Q: The target is a Bacillota protein of the antibiotic biosynthesis monooxygenase subfamily, possibly a single domain of it: MTLVITENIVSNREEYLKLARAFAEDGRNDKGCHGMEVYLDPEKTDTVVFVSTWDAKEDFLGHVHGPSFAKHIPGMAPYYVSGSDRVLVDGL

The starting nanobody, numbered sequentially like the target, is: QVQLQESGGGLVQPGGSLRLSCAASGGTGDIYQSSWVRQAPGEGREWVSSISWDGGVTFYADSVKGRFTIARDNVKNTLYLLMDSLKSDDTAVYYCAKFARDPEGRYSWHWGQGTQVTVSS

Predicted complex (target, then binder):
């Protein structure tokens, strides 16, 4: 089980969130995805965080190389400032 | 740092064709997807087409479906946009854009300087 936390800094959180929700709706149907949810930081008002879980890291790589990413990410570009992820595995 | 340079724009009559190229140089981490984006005078940027990292999946805006084809050549490290049946509404500056992740897990957009396409009789 792989957990991915992706923090994004954006210039218009309200508009970005609409696009992020649409992206997550498609992305949670990608191979090996167990969930993909969008969170807001209440104190960092320029952030949007994706939290997703996958069967394996390779499934996350398939997601970022695949159709959901290619479809949705370009529309988010006008609002994107920066971002980063952490890729974690369960401790079992 | 990746550098992107577009070429192949120009003046063409309605119904004509052009092939745009985007040459990439320099180093980035993992490139997740490549896109063409256009901007008409006085307008915001409009996404045109995207291709997945492996080239296996392509997407098109409704306004260009059936007329434009995105392609990539991994040997030449070049992204293409084949434009057929051009219309006056296609007049814009066309940008190559790539979204990438570096080895430390940081994401960034990389943009070219653009190439002008003008469709006029």
């Amino acid at each position: 089980m792989t957990l991915v936390i992706t923090e994004n800094i954006v210039s218009n959180r309200e508009e970005y969130l609409k696009l992020a929700r649409a992206f997550a709706e498609d992305g949670r149907n990608d191979k090996g995805c167990h969930g993909m949810e969008v969170y807001l930081d209440p104190e960092k008002t320029d952030t949007v965080v994706f939290v997703s879980t996958w069967d394996a890291k390779e499934d996350f790589l398939g997601h970022v190389h695949g159709p959901s990413f290619a479809k949705h990410i370009p529309g988010m570009a006008p609002y994107y400032v920066s971002g980063s992820d952490r890729v974690l595995v369960d401790g079992l | 740092q990746v550098q992107l340079q577009e070429s192949g724009g120009g003046l063409v009559q309605p119904g004509g064709s052009l092939r745009l190229s985007c040459a990439a140089s320099g180093g980035t981490g993992d490139i997740y997807q490549s896109s063409w984006v256009r901007q008409a005078p006085g307008e915001g940027r409009e996404w045109v087409s995207s291709i997945s990292w492996d080239g296996g999946v392509t997407f098109y805006a409704d306004s260009v479906k059936g007329r434009f084809t995105i392609a990539r050549d991994n040997v030449k490290n070049t992204l293409y946009l084949l434009m057929d049946s051009l219309k006056s509404d296609d007049t814009a500056v066309y940008y190559c854009a790539k979204f990438a992740r570096d080895p430390e897990g940081r994401y960034s957009w990389h943009w070219g300087q653009g190439t002008q396409v003008t469709v006029s009789s």

A: All structures and binding effects here are computed predictions, not experimental measurements.

Q: What does Y32L in the binder's CDR1 do?

A: Predicted affinity rises, and this mutant becomes the working design. Leucine lies against the target's V64, H65 and F69, as tyrosine does, while binder D30 gains contact with H65. A smaller nonpolar side chain may fit this helical patch more comfortably.

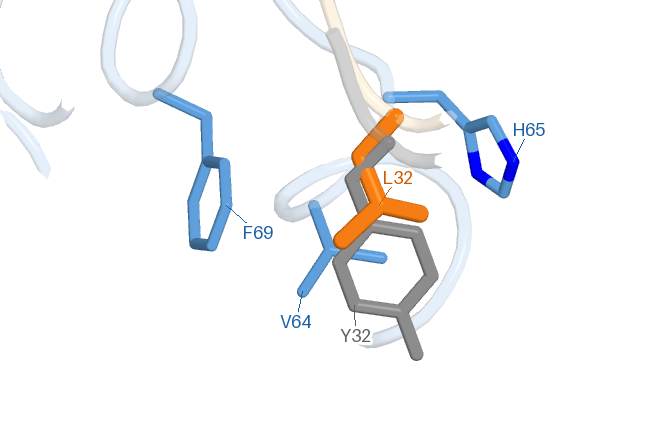
Y32L beside target V64, H65 and F69, with the old side chain gray, the new one orange and target residues blue. Dashes in these pictures mark polar contacts in a single prediction; the text follows the consensus of the predictions, so the two can differ.

Q: What about I31V in CDR1 with G105D and R106N in CDR3?

A: The mutant underperforms in silico. Binder positions 31 and 106 contribute little contact before or after, and 105 keeps its backbone hydrogen bond to target D85. Aspartate might repel that acidic residue, but the mutations' effects cannot be separated.

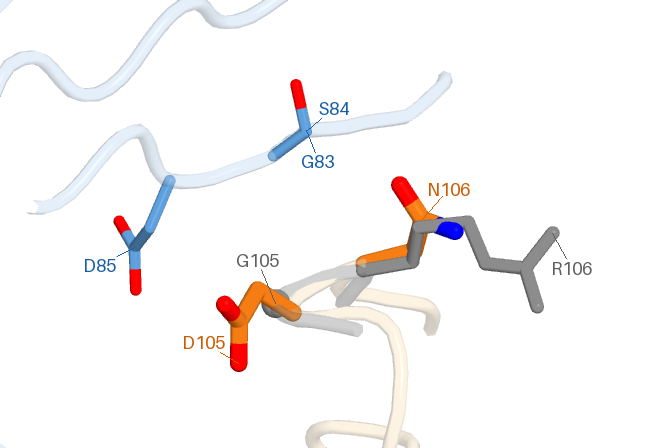
G105D and R106N near target G83, S84 and D85.

Q: And R101L in CDR3?

A: Predicted affinity falls sharply. Arginine forms a salt bridge with target D85, whereas leucine finds no lasting contact, and binder S35 loses target P74. The missing charge pair is the likely cause.

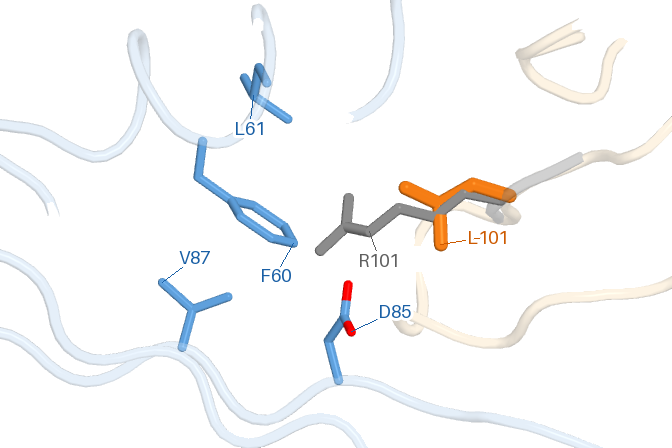
R101L with target F60, L61, D85 and V87.

Q: How does F59M in CDR2 fare with G105N and Y107F in CDR3?

A: It is a far poorer predicted binder. Of the target's P67, A70 and K71, methionine retains only K71. Asparagine keeps the backbone bond to target D85, but phenylalanine lacks the hydroxyl for tyrosine's hydrogen bond to D85. Binder Q33 and S50 also lose target A70, so several losses may add up.

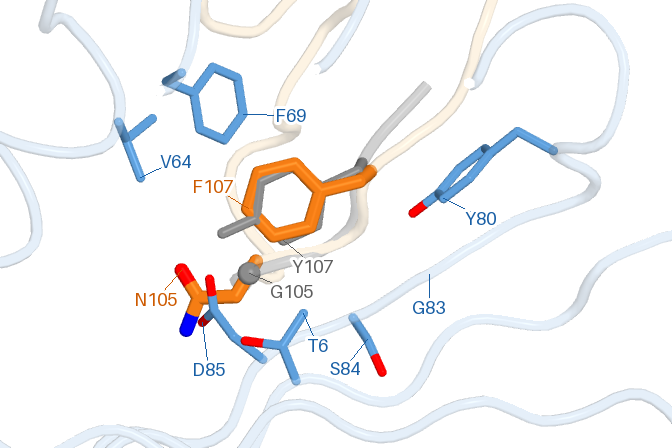
Y107F and G105N among target residues including Y80, G83, S84 and D85.

Q: What happens with I51Y in CDR2?

A: It is predicted to be harmful. Either residue only grazes target A70, yet binder S50 loses its hydrogen bond to the A70 backbone, and S35 loses target P74. The bulkier ring may act indirectly by disturbing its neighbours.

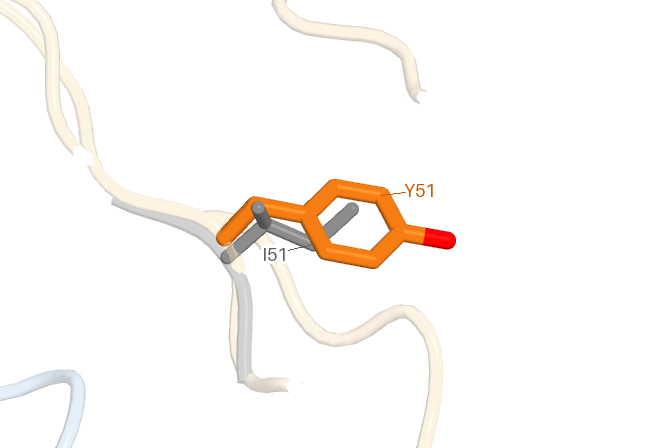
I51Y, with no target residue near enough to draw.

Q: What about Y107T?

A: The mutant underperforms badly in silico. Tyrosine lies along target G83, S84 and D85 and hydrogen-bonds to D85. Threonine keeps the backbone bond to G83 and adds bonds to target Y80 and G83, but these apparently cannot replace the ring's coverage of the strand and the D85 bond.

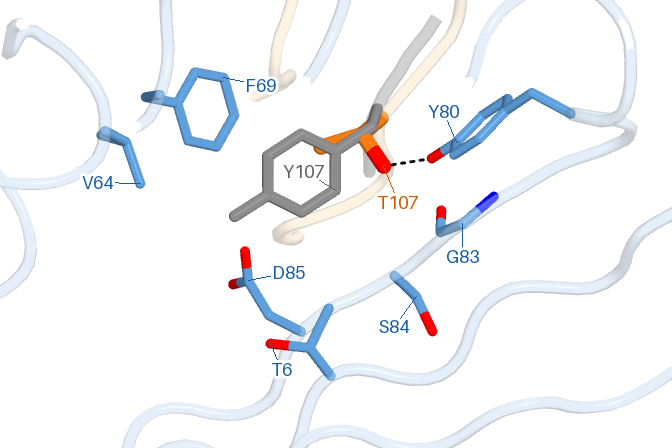
Y107T amid target residues including Y80, G83, S84 and D85.

Q: Suppose D54R in CDR2 is combined with Y107R and W109F in CDR3?

A: Predicted affinity falls steeply. R107 makes a salt bridge with target D85 but no longer rests on G83 and S84. Binder position 54 loses its backbone bond to target H65, and the smaller ring at 109 loses target P74. No single mutation can be blamed.

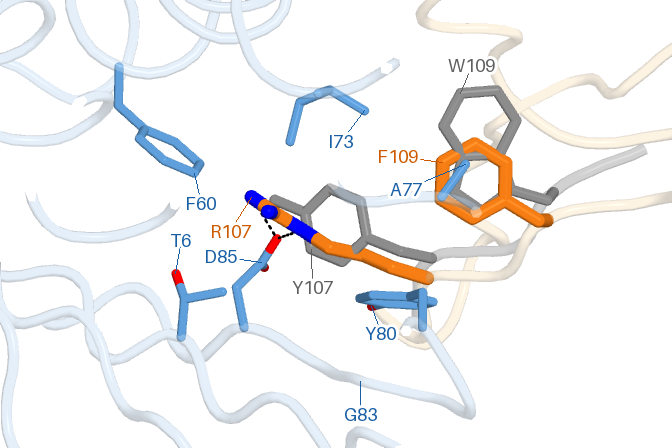
Y107R and W109F with target residues including I73, A77, Y80 and D85.

Q: What does F99V in CDR3 do?

A: It gives a much poorer predicted binder. Phenylalanine spans the target's F69, I73 and Y80, while valine meets only F69. Valine is still hydrophobic, but seems too short to fill this space.

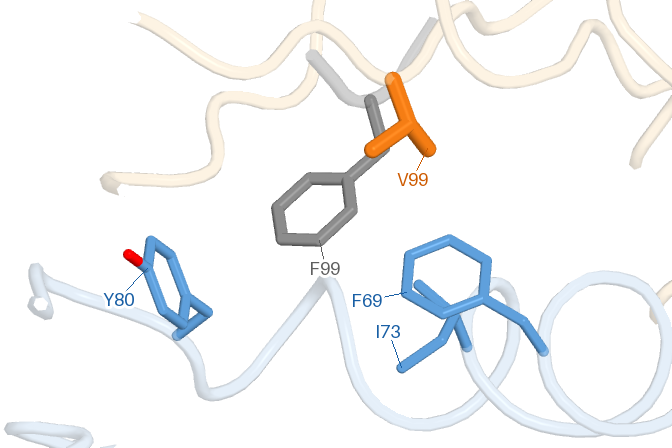
F99V facing target F69, I73 and Y80.

Q: And F59Y?

A: Predicted affinity falls. The ring stays against target A70 and K71, but trades its packing with P67 for a hydrogen bond to that residue's backbone. Binder V57 also loses P67, and S35 loses target P74. The new bond probably does not repay the lost packing.

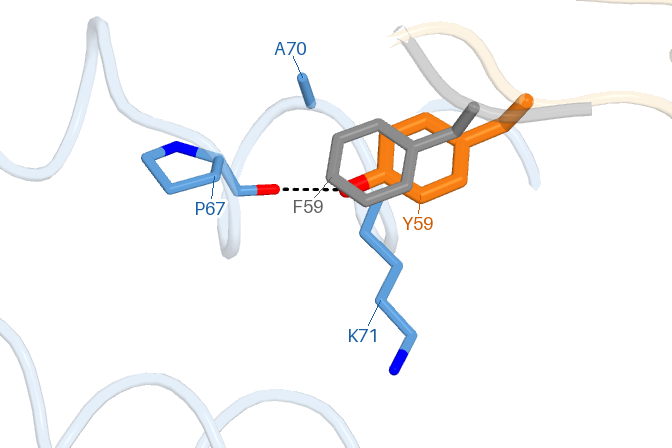
F59Y beside target P67, A70 and K71.

Q: How does R101I compare with the working design?

A: It underperforms in silico. The salt bridge to target D85 gives way to a glancing contact, again suggesting that the positive charge matters. The contacts do not clearly explain why isoleucine costs less than leucine.

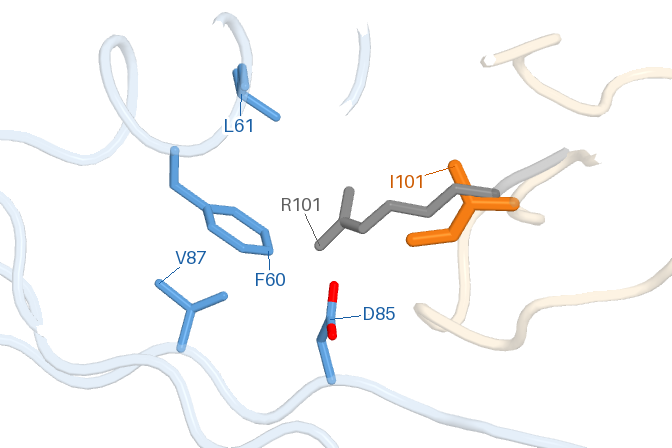
R101I near target F60, L61, D85 and V87.

Q: What about S35W, S50Y and Y107K, one in each CDR?

A: Together they are predicted to be very harmful. The binder shifts, with both new rings against target P74, and position 50 loses its bond to target A70. K107 forms a salt bridge with target D85, while binder D30 and L32 leave target H65. Added bulk may displace the binder, though no mutation is isolated.

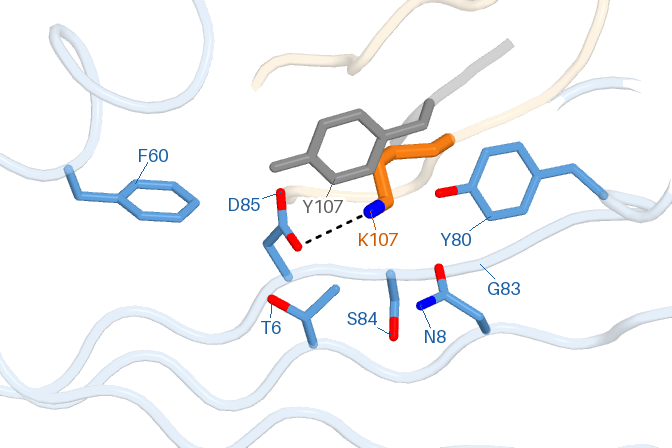
Y107K with target residues including G83, S84 and D85.

Q: What does W53S in CDR2 do?

A: It outperforms the working design in silico and is carried forward with Y32L. Serine keeps the backbone hydrogen bond to target H65 and gives up tryptophan's packing there. The large ring appears dispensable, though the contacts alone do not explain the gain.

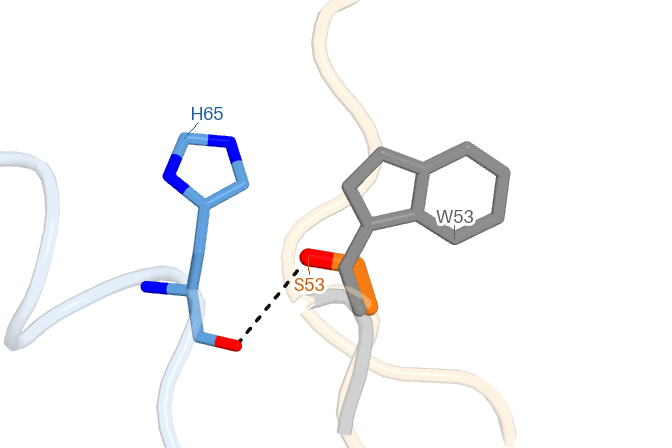
W53S next to target H65.

Q: And L32F, S52T and F99Y, spread across the CDRs?

A: Predicted affinity falls a long way. The binder docks differently: position 32 leaves target V64, H65 and F69, and position 52 leaves target G66. Y99 abandons the hydrophobic patch for target L61 and a hydrogen bond to D85. With the whole arrangement altered, individual effects are unclear.

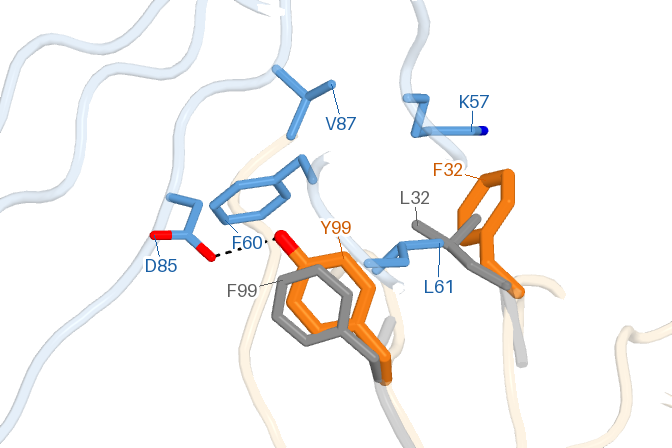
F99Y and L32F near target K57, L61 and D85, with the old binder overlaid on the new pose.

Q: How do D54G, G105I and Y107L fare together?

A: They make a far poorer predicted binder. Glycine loses target H65. I105 reaches target K57, F60 and V87 but drops the backbone bond to D85, and L107 drops the one to target G83. Disrupted pairing with this strand may contribute.

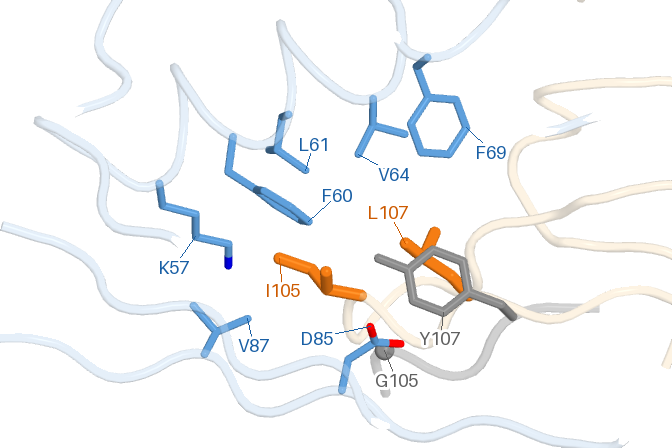
Y107L and G105I among target residues including K57, F60, D85 and V87.

Q: What about Q33I in CDR1 with S53T and D54R in CDR2?

A: Predicted affinity rises, and all three join the working design. Isoleucine keeps glutamine's contacts with target A70 and P74 and adds the nonpolar F69 and I73. T53 adds packing against target H65. R54 keeps its backbone bond to H65, extends over target G62 and G66, and hydrogen-bonds to the G62 backbone. Broader coverage plausibly helps, but the credit belongs to the set.

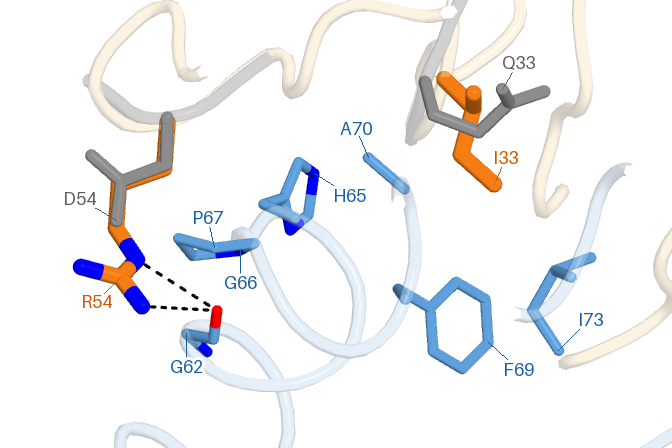
D54R and Q33I with target residues including G62, H65, F69 and I73.

Q: What does G105H do?

A: It is predicted to be harmless, with no clear gain, so the working design keeps glycine. Histidine preserves the backbone bond to target D85 and adds hydrogen bonds and packing there, while binder Y107 loses target F69. These changes may cancel.

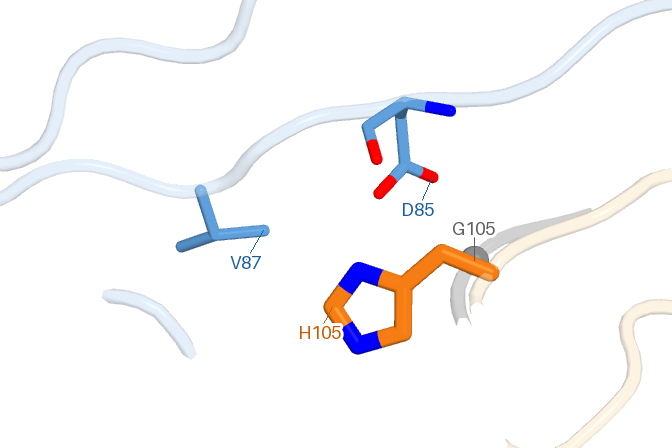
G105H beside target D85 and V87.

Q: And L32D?

A: The mutant underperforms severely in silico. Aspartate still touches target V64 and H65, even hydrogen-bonding to H65, but loses F69. Binder D30 and T53 also lose contacts with H65. Burying a charge against this largely nonpolar patch is probably costly.

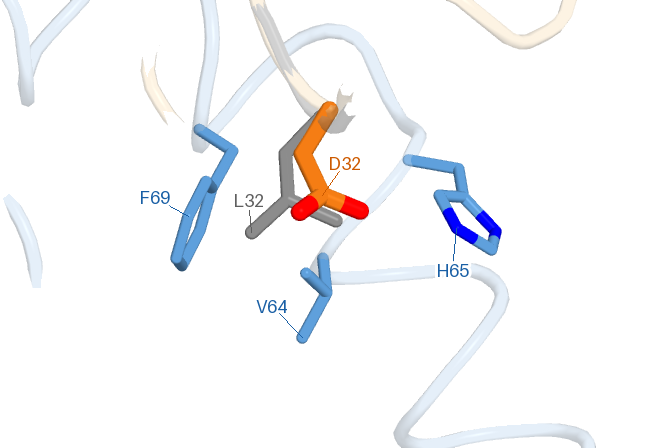
L32D facing target V64, H65 and F69.

Q: What happens with S50R?

A: Predicted affinity falls sharply. Serine's bond to the target's A70 backbone disappears, and arginine instead bonds to the P74 backbone and lies against P74 and P78. The binder shifts, pulling its D30 and L32 off target H65 and I33 off target F69. As with the S50Y combination, there seems to be too little room for a large side chain.

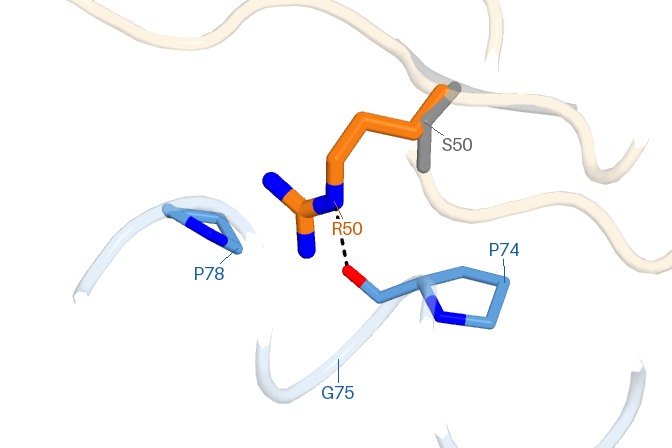
S50R near target P74, G75 and P78, with the old binder overlaid on the new pose.

Q: Which design is best overall?

A: The one carrying Y32L, Q33I, W53T and D54R is a far better predicted binder than the start, with a confidently modelled interface. Its sequence is: QVQLQESGGGLVQPGGSLRLSCAASGGTGDILISSWVRQAPGEGREWVSSISTRGGVTFYADSVKGRFTIARDNVKNTLYLLMDSLKSDDTAVYYCAKFARDPEGRYSWHWGQGTQVTVSS

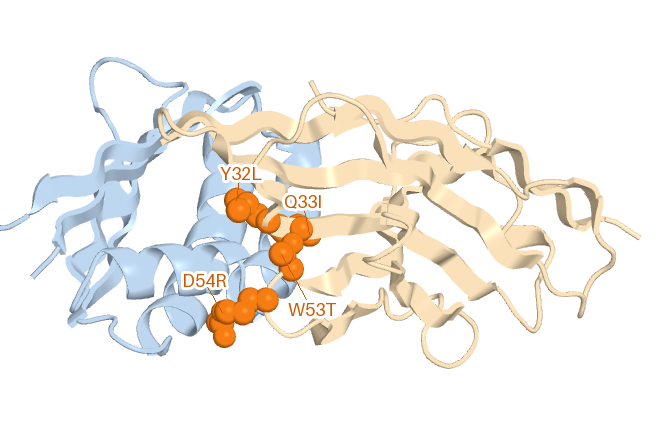
The final complex, with the target pale blue, the binder pale orange and side chains that differ from the start as orange spheres.

Q: What does this target want from a binder?

A: Along the target's helices, the predictions favor nonpolar side chains of fitting size. Binder L32 covers target V64, H65 and F69, and I33 reaches F69, A70, I73 and P74. Aromatic rings suit the broader patches: binder F59 on target P67, A70 and K71, F99 on target F69, I73 and Y80, and W109 on target I73, P74, A77 and Y80. In CDR2 they favor a small hydrogen-bonding residue at 50 and a compact one at 53, with R54 supported only in combination with I33 and T53.

At the target's strand, they favor a positive charge at binder 101 for target D85, backbone hydrogen bonds from 105 and 107, and tyrosine at 107, which offers both a ring and a hydroxyl.

They disfavor a negative charge at binder 32, added bulk at 50 or 51, a hydroxyl on the ring at 59, a short side chain at 99 or 107, and an aliphatic residue at 101. In these models, a new hydrogen bond seldom makes up for lost packing.